# Substitutions in a minibinder against acylphosphatase

The target is an acylphosphatase from Selenomonadaceae.

Target sequence: MSTVIRRYACAEGRVQGVGFRMFVRQQAVMRDITGWVKNMSDGTVTMELQGAADAVEAAFDAMRAGNMFIRVDHLTIEERALLDGERSFDVRY

Starting binder: SKRPKTKKEIEEDKKLSRKLDILLFLLAQEYERNKKNPTKKNKKRMKEIVKEFAKASAESMALPP

Predicted complex (target, then binder):
């Protein structure tokens, strides 16, 4: 258990068209993480995750591990200020 | 070069993109389940998801650019 944090991340690799956004949503929901995830026109996937620091780090570790379709080659992570009242994790299209 | 899409075409693209996203996620899950426990039930479920993905993929390729 740790402090609540918010992180922005940008994932590069085989991350679009491979179910990655739903994968991220699953990781977030199971860990009580709120935020969002979106495909970008440059081929990257960006996101913000807010939750317990251990939970957020575990979600990033799962993304780094990937699956048969998902390969995260690089994950750039930046700190963000907390948002009040955020209650869901949204896939943005 | 592409023409601007209509609101209806944009919404149809989003809906199909979401469907493909979900199907690929489910396929990865079923692949892992079948690796661990390759029952007839699990193999059938994976085949059904593959079929649905192929159908949705064909629909996506039939849309205008």

Every structure and binding effect described here is computed, not measured.

## Variant 1

The binder changes from L to M at position 24 and Q to E at position 29, a pair computed to be neutral. Neither the start nor the variant can be placed reliably on the target, so there are no contacts to compare. The start remains the working design.

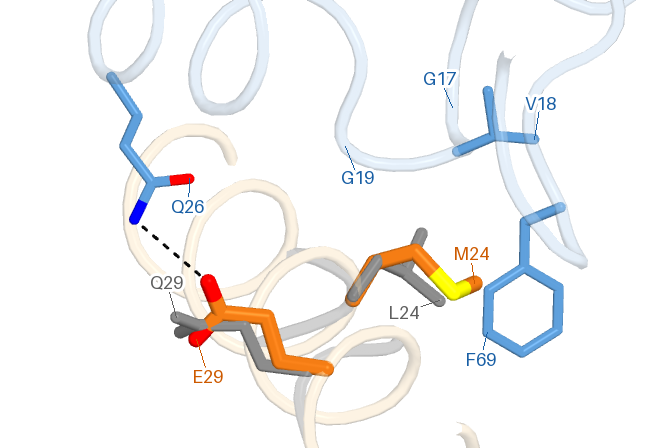
L to M at position 24 and Q to E at position 29, with old side chains gray, new ones orange, and target G17, V18, G19, Q26 and F69 blue. Dashes in these pictures mark polar contacts in a single prediction; a bond that most other predictions lack is treated as absent in the text.

## Variant 2

K to L at position 14 with L to Y at position 24 is computed to be unfavorable. The binding mode is still uncertain, and contacts cannot explain the decline.

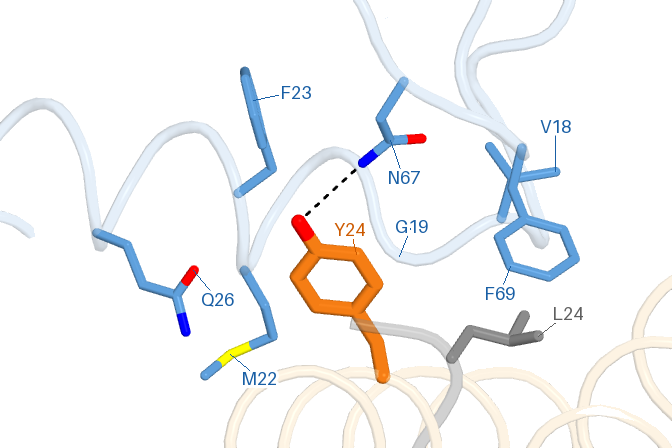
L to Y at position 24, with target residues including V18, M22, F23 and F69.

## Variant 3

Substituting L to K at position 24 and F to A at position 25 is computed to be unfavorable. Losing two large hydrophobic side chains may leave less surface to bury, though no dependable structure backs this inference.

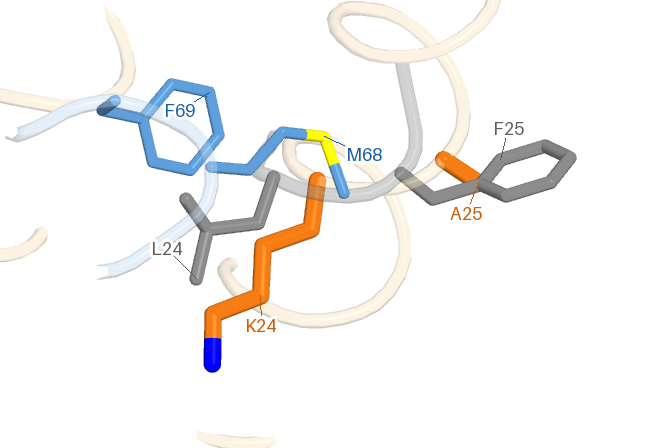
L to K at position 24 and F to A at position 25 near target M68 and F69, with the old binder overlaid on the new pose.

## Variant 4

For I to L at position 22 and L to M at position 24, the computed effect is neutral. Both substitutions preserve hydrophobic character, but the binder's placement stays unresolved and neither is kept.

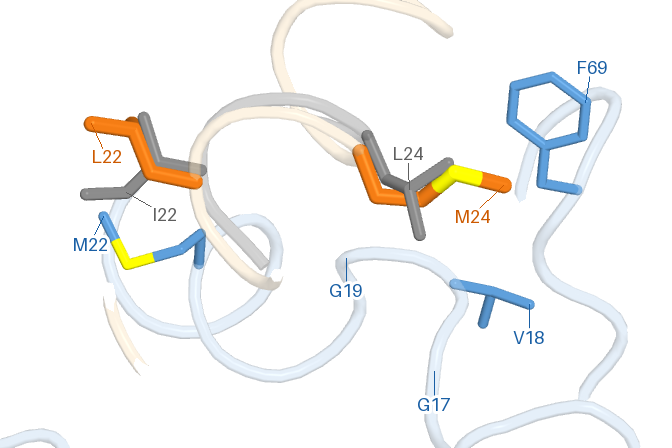
I to L at position 22 and L to M at position 24, with target G17, V18, G19, M22 and F69.

## Variant 5

K to A at position 14 and D to L at position 21 are together computed to be unfavorable. Two charges leave the binder's first helix, and without a trustworthy complex their roles are unclear.

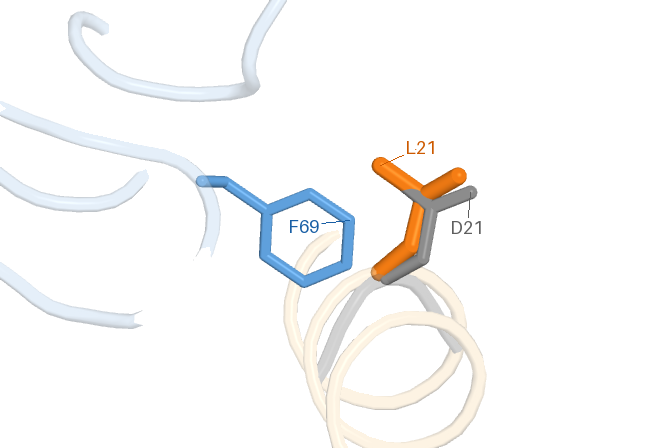
D to L at position 21 near target F69, with the old binder overlaid on the new pose.

## Variant 6

This variant carries D to F at position 21 and I to M at position 22, and is computed to be unfavorable. The added hydrophobic bulk yields no well-defined interface to interpret.

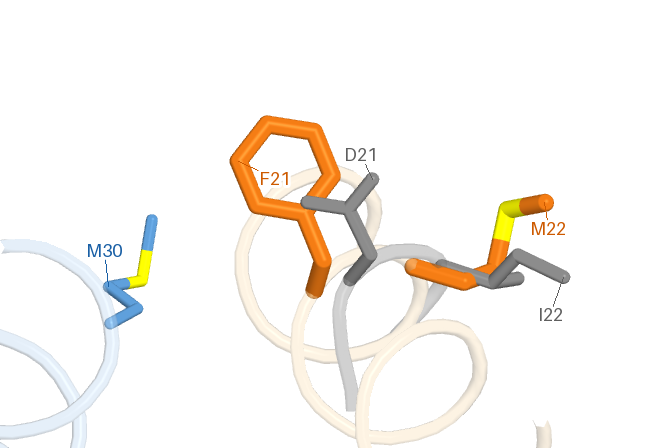
D to F at position 21 and I to M at position 22 near target M30, with the old binder overlaid on the new pose.

## Variant 7

With K to W at position 14 and D to K at position 21, the computed effect is unfavorable. This is another decline involving binder D21, but each includes a second substitution and none has reliable contacts. The start is still the working design.

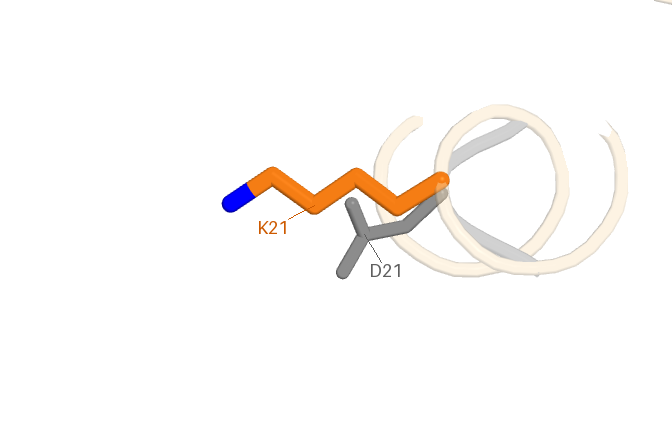
D to K at position 21, with the old binder overlaid on the new pose and no target residue near enough to draw.

## Variant 8

K to I at position 14 with F to L at position 25 is computed to be favorable, and this becomes the working design. The binder now has a defined placement: its I14 rests against target Y93, and its L25 meets target M22, F23 and Q26 on a helix. Isoleucine plausibly suits the tyrosine ring better than a flexible, charged lysine, but neither substitution can take sole credit.

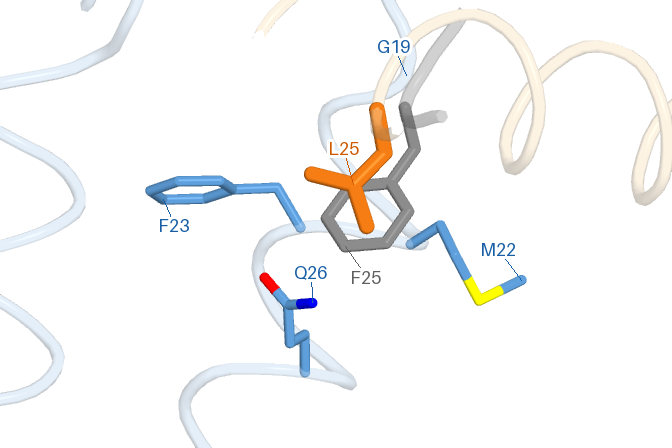
F to L at position 25, with target G19, M22, F23 and Q26.

## Variant 9

Combining I to K at position 14 with L to R at position 24 is computed to be unfavorable. In the working design, I14 contacts target Y93 and L24 lies against target V18, G19 and F69. The variant's placement is uncertain, possibly because both largely nonpolar patches would have to accept a charge.

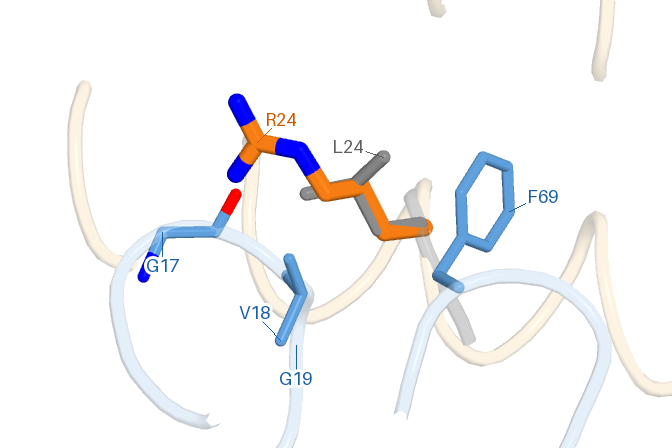
L to R at position 24, with target G17, V18, G19 and F69.

## Variant 10

S to N at position 17 and Q to N at position 29 have a neutral computed effect. Binder S17 hydrogen-bonds to target R21, whereas N17 leans on target Y93. Binder Q29 hydrogen-bonds to target Q26, which the shorter N29 only grazes. These bonds may contribute little, or the new contact may offset their loss. The working design is unchanged.

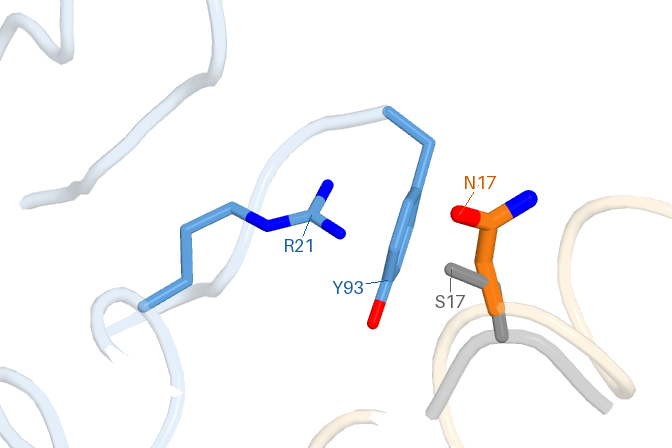
S to N at position 17, with target R21 and Y93.

## Variant 11

The pair I to L at position 22 and L to M at position 25 is computed to be strongly unfavorable. Binder I22 and L25 both contact target M22, with L25 also reaching target F23 and Q26, while the variant has no clear binding mode. Since both replacements are hydrophobic, this patch may be sensitive to side-chain shape.

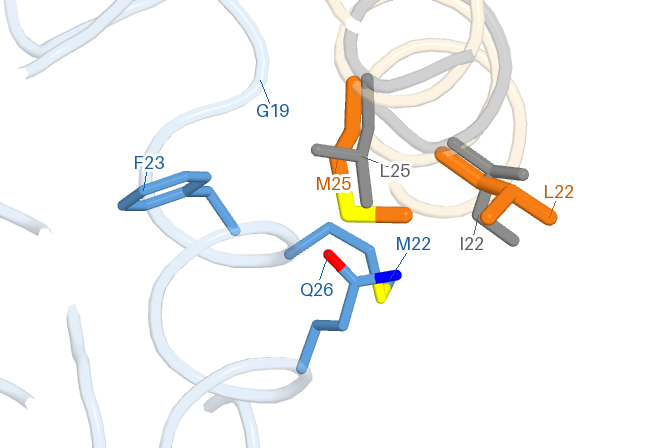
I to L at position 22 and L to M at position 25, with target G19, M22, F23 and Q26.

## Variant 12

For I to K at position 10 and E to I at position 59, the computed effect is favorable, and both enter the working design. Neither position touches the target consistently before or after, so contacts do not explain the gain. An indirect effect on the binder's fold or overall charge is possible.

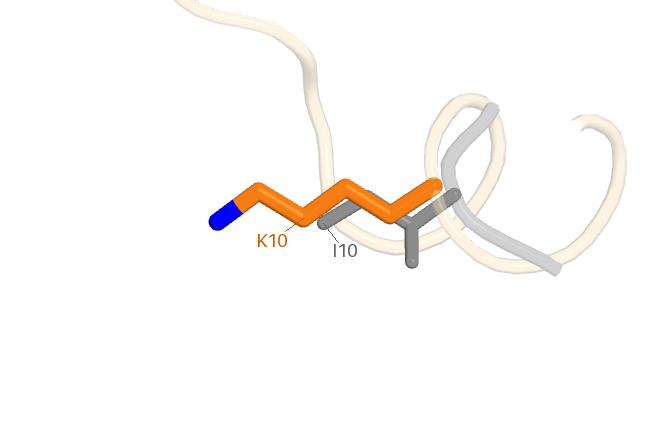
I to K at position 10, with no target residue near enough to draw.

## Variant 13

Q to Y at position 29 with Y to I at position 31 is computed to be strongly unfavorable. In the current working design, Q29 only brushes target Q26, and Y31 lies against target M68. The variant cannot be placed reliably. Isoleucine may lack the reach to cover that target loop, or a ring at position 29 may crowd the interface.

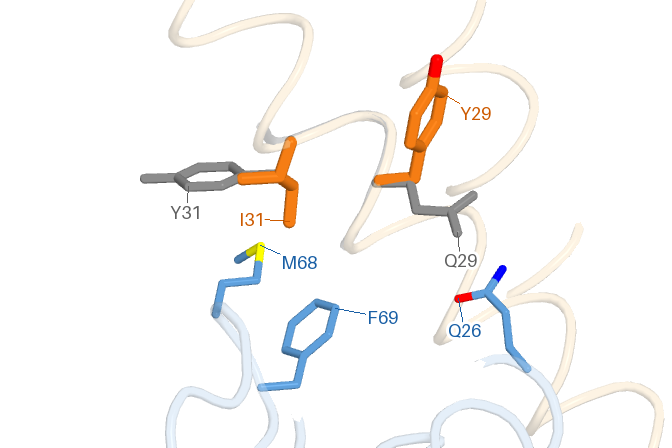
Q to Y at position 29 and Y to I at position 31, overlaid on the earlier pose beside target Q26, M68 and F69.

## Variant 14

Substituting D to Q at position 21 and L to V at position 24 is computed to be strongly unfavorable. Binder D21 touches target G19 and forms a salt bridge with target R21, while binder L24 covers target V18, G19 and F69. Glutamine lacks the charge and valine is shorter, either of which could explain why the complex becomes ill-defined.

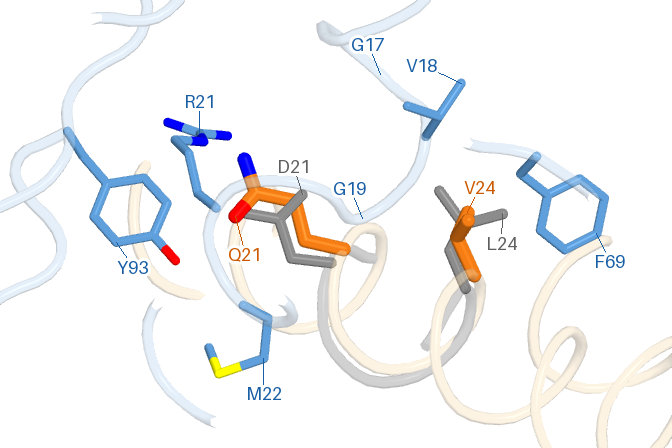
D to Q at position 21 and L to V at position 24, overlaid on the earlier pose with target residues including V18, G19, R21 and F69.

## Variant 15

D to L at position 21 and L to D at position 25 are together computed to be strongly unfavorable, and no dependable placement remains. The swap preserves composition but removes the acid beside target R21 and puts one facing target M22 and F23. Where the charge sits appears to matter.

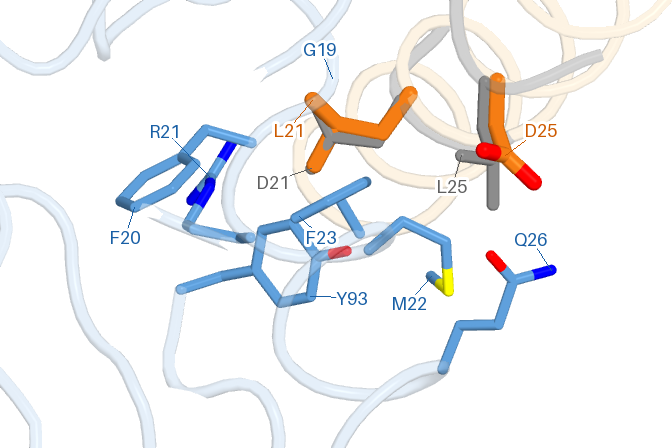
D to L at position 21 and L to D at position 25, overlaid on the earlier pose with target residues including R21, M22, F23 and Q26.

## Variant 16

With I to L at position 22 and Q to R at position 29, the computed effect is strongly unfavorable. Binder I22 contacts target M22 and binder Q29 skims target Q26, but the variant's contacts are unresolved. Variant 11 shares this leucine, hinting that isoleucine's branching fits better. Its tolerance in variant 4 may reflect a design with no defined interface to lose.

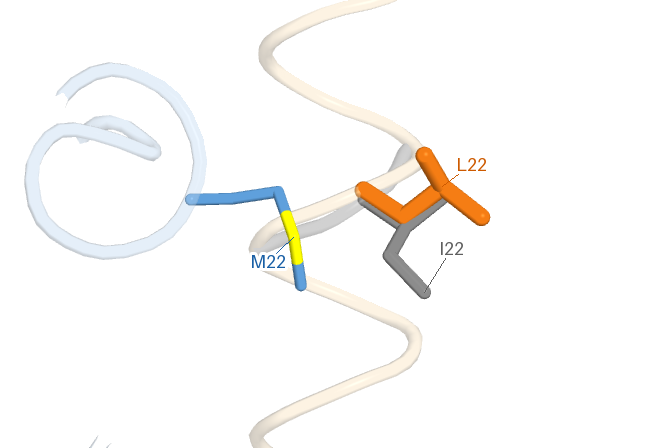
I to L at position 22, with target M22.

## Variant 17

L to F at position 25 with M to R at position 46 is computed to be strongly favorable, giving a new working design. Binder F25 meets the same target M22, F23 and Q26 as leucine, while position 46 has no persistent target contact with either side chain.

The binder also shifts. Its D21 gains contact with target Y93, its L24 with target G17, and its Y31 with target F69. Binder D21 and L24 leave target G19, and binder S17 loses its hydrogen bond to target R21.

The aromatic ring may fill the helical patch better, though an indirect contribution from binder R46 cannot be excluded. Phenylalanine is also the starting residue, so it does not secure a defined interface by itself.

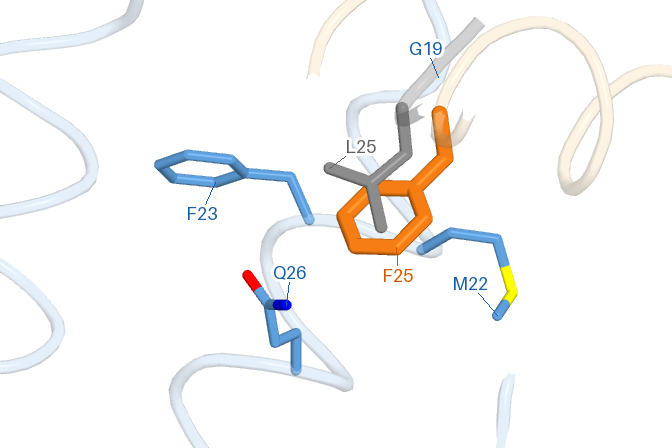
L to F at position 25, with target G19, M22, F23 and Q26.

## Variant 18

This variant carries I to V at position 22 and L to R at position 24, and is computed to be strongly unfavorable. The working design sets I22 against target M22 and L24 against target G17 and V18, whereas the variant has no settled placement. Valine may fall short of its partner, and arginine probably suits the nonpolar loop surface poorly.

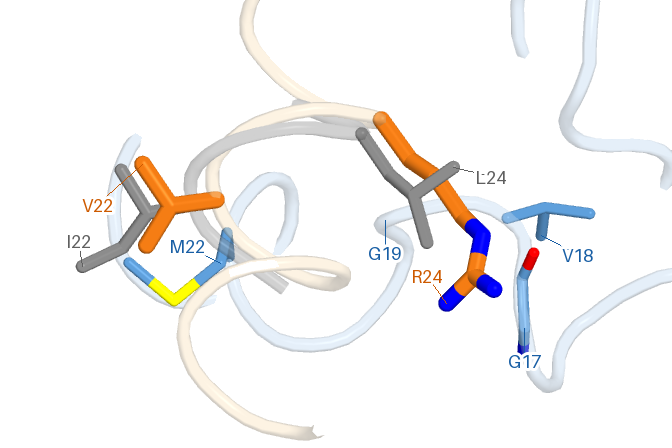
I to V at position 22 and L to R at position 24, with target G17, V18, G19 and M22.

## Variant 19

F to L at position 53 and M to Q at position 61 are computed to be neutral as a pair and are not kept. Binder L53 retains contact with target F69 but loses target V18, and binder Q61 retains target G17 but loses target Q16. These second-helix contacts seem to tolerate some trimming.

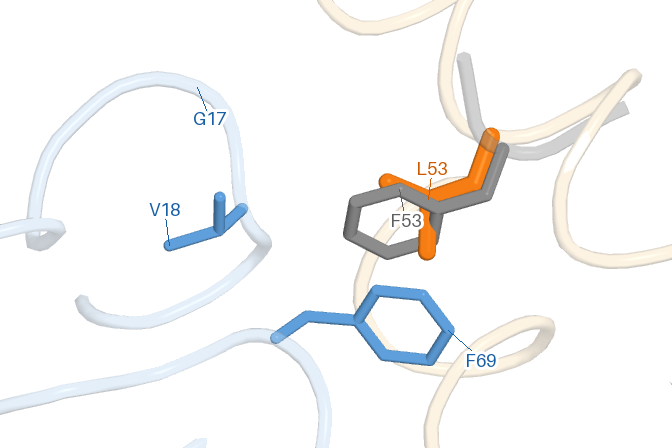
F to L at position 53, with target G17, V18 and F69.

## The final design

The best design is variant 17: SKRPKTKKEKEEDIKLSRKLDILLFLLAQEYERNKKNPTKKNKKRRKEIVKEFAKASAISMALPP

Relative to the start it is computed to be strongly favorable, with a confidently predicted interface. It carries I to K at position 10, K to I at position 14, M to R at position 46 and E to I at position 59. Of these, only position 14 steadily contacts the target.

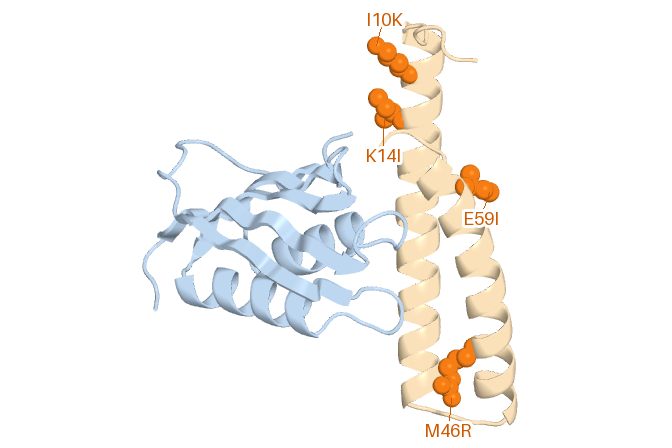
The final complex, with the target pale blue, the binder pale orange, and side chains that differ from the start as orange spheres.

## What this target wants from a binder

The predictions favor a helix with a hydrophobic face and a well-placed acid. Binder I22 and aromatic F25 cover target M22, with F25 extending to target F23 and Q26, and binder L24 lies on target G17 and V18. Binder D21 forms a salt bridge with target R21 and a hydrogen bond to target Y93, which is also flanked by binder I14, S17 and R18.

Target F69 gathers nonpolar and aromatic partners in binder A28, Y31, V50 and F53, with Y31 also covering target M68. Polar binder E32 and S57 hydrogen-bond to the backbones of target M68 and G17, respectively, although no variant tests them.

Because substitutions come in pairs, rules for single positions are inferences. The predictions favor keeping binder I14, D21, I22, L24, F25 and Y31, and allow some latitude at positions 17, 53 and 61. They disfavor removing the acid at 21, placing charge at 24 or 25, and enlarging the side chain at 29. Against target M22, even conservative hydrophobic exchanges can accompany a large loss in predicted binding.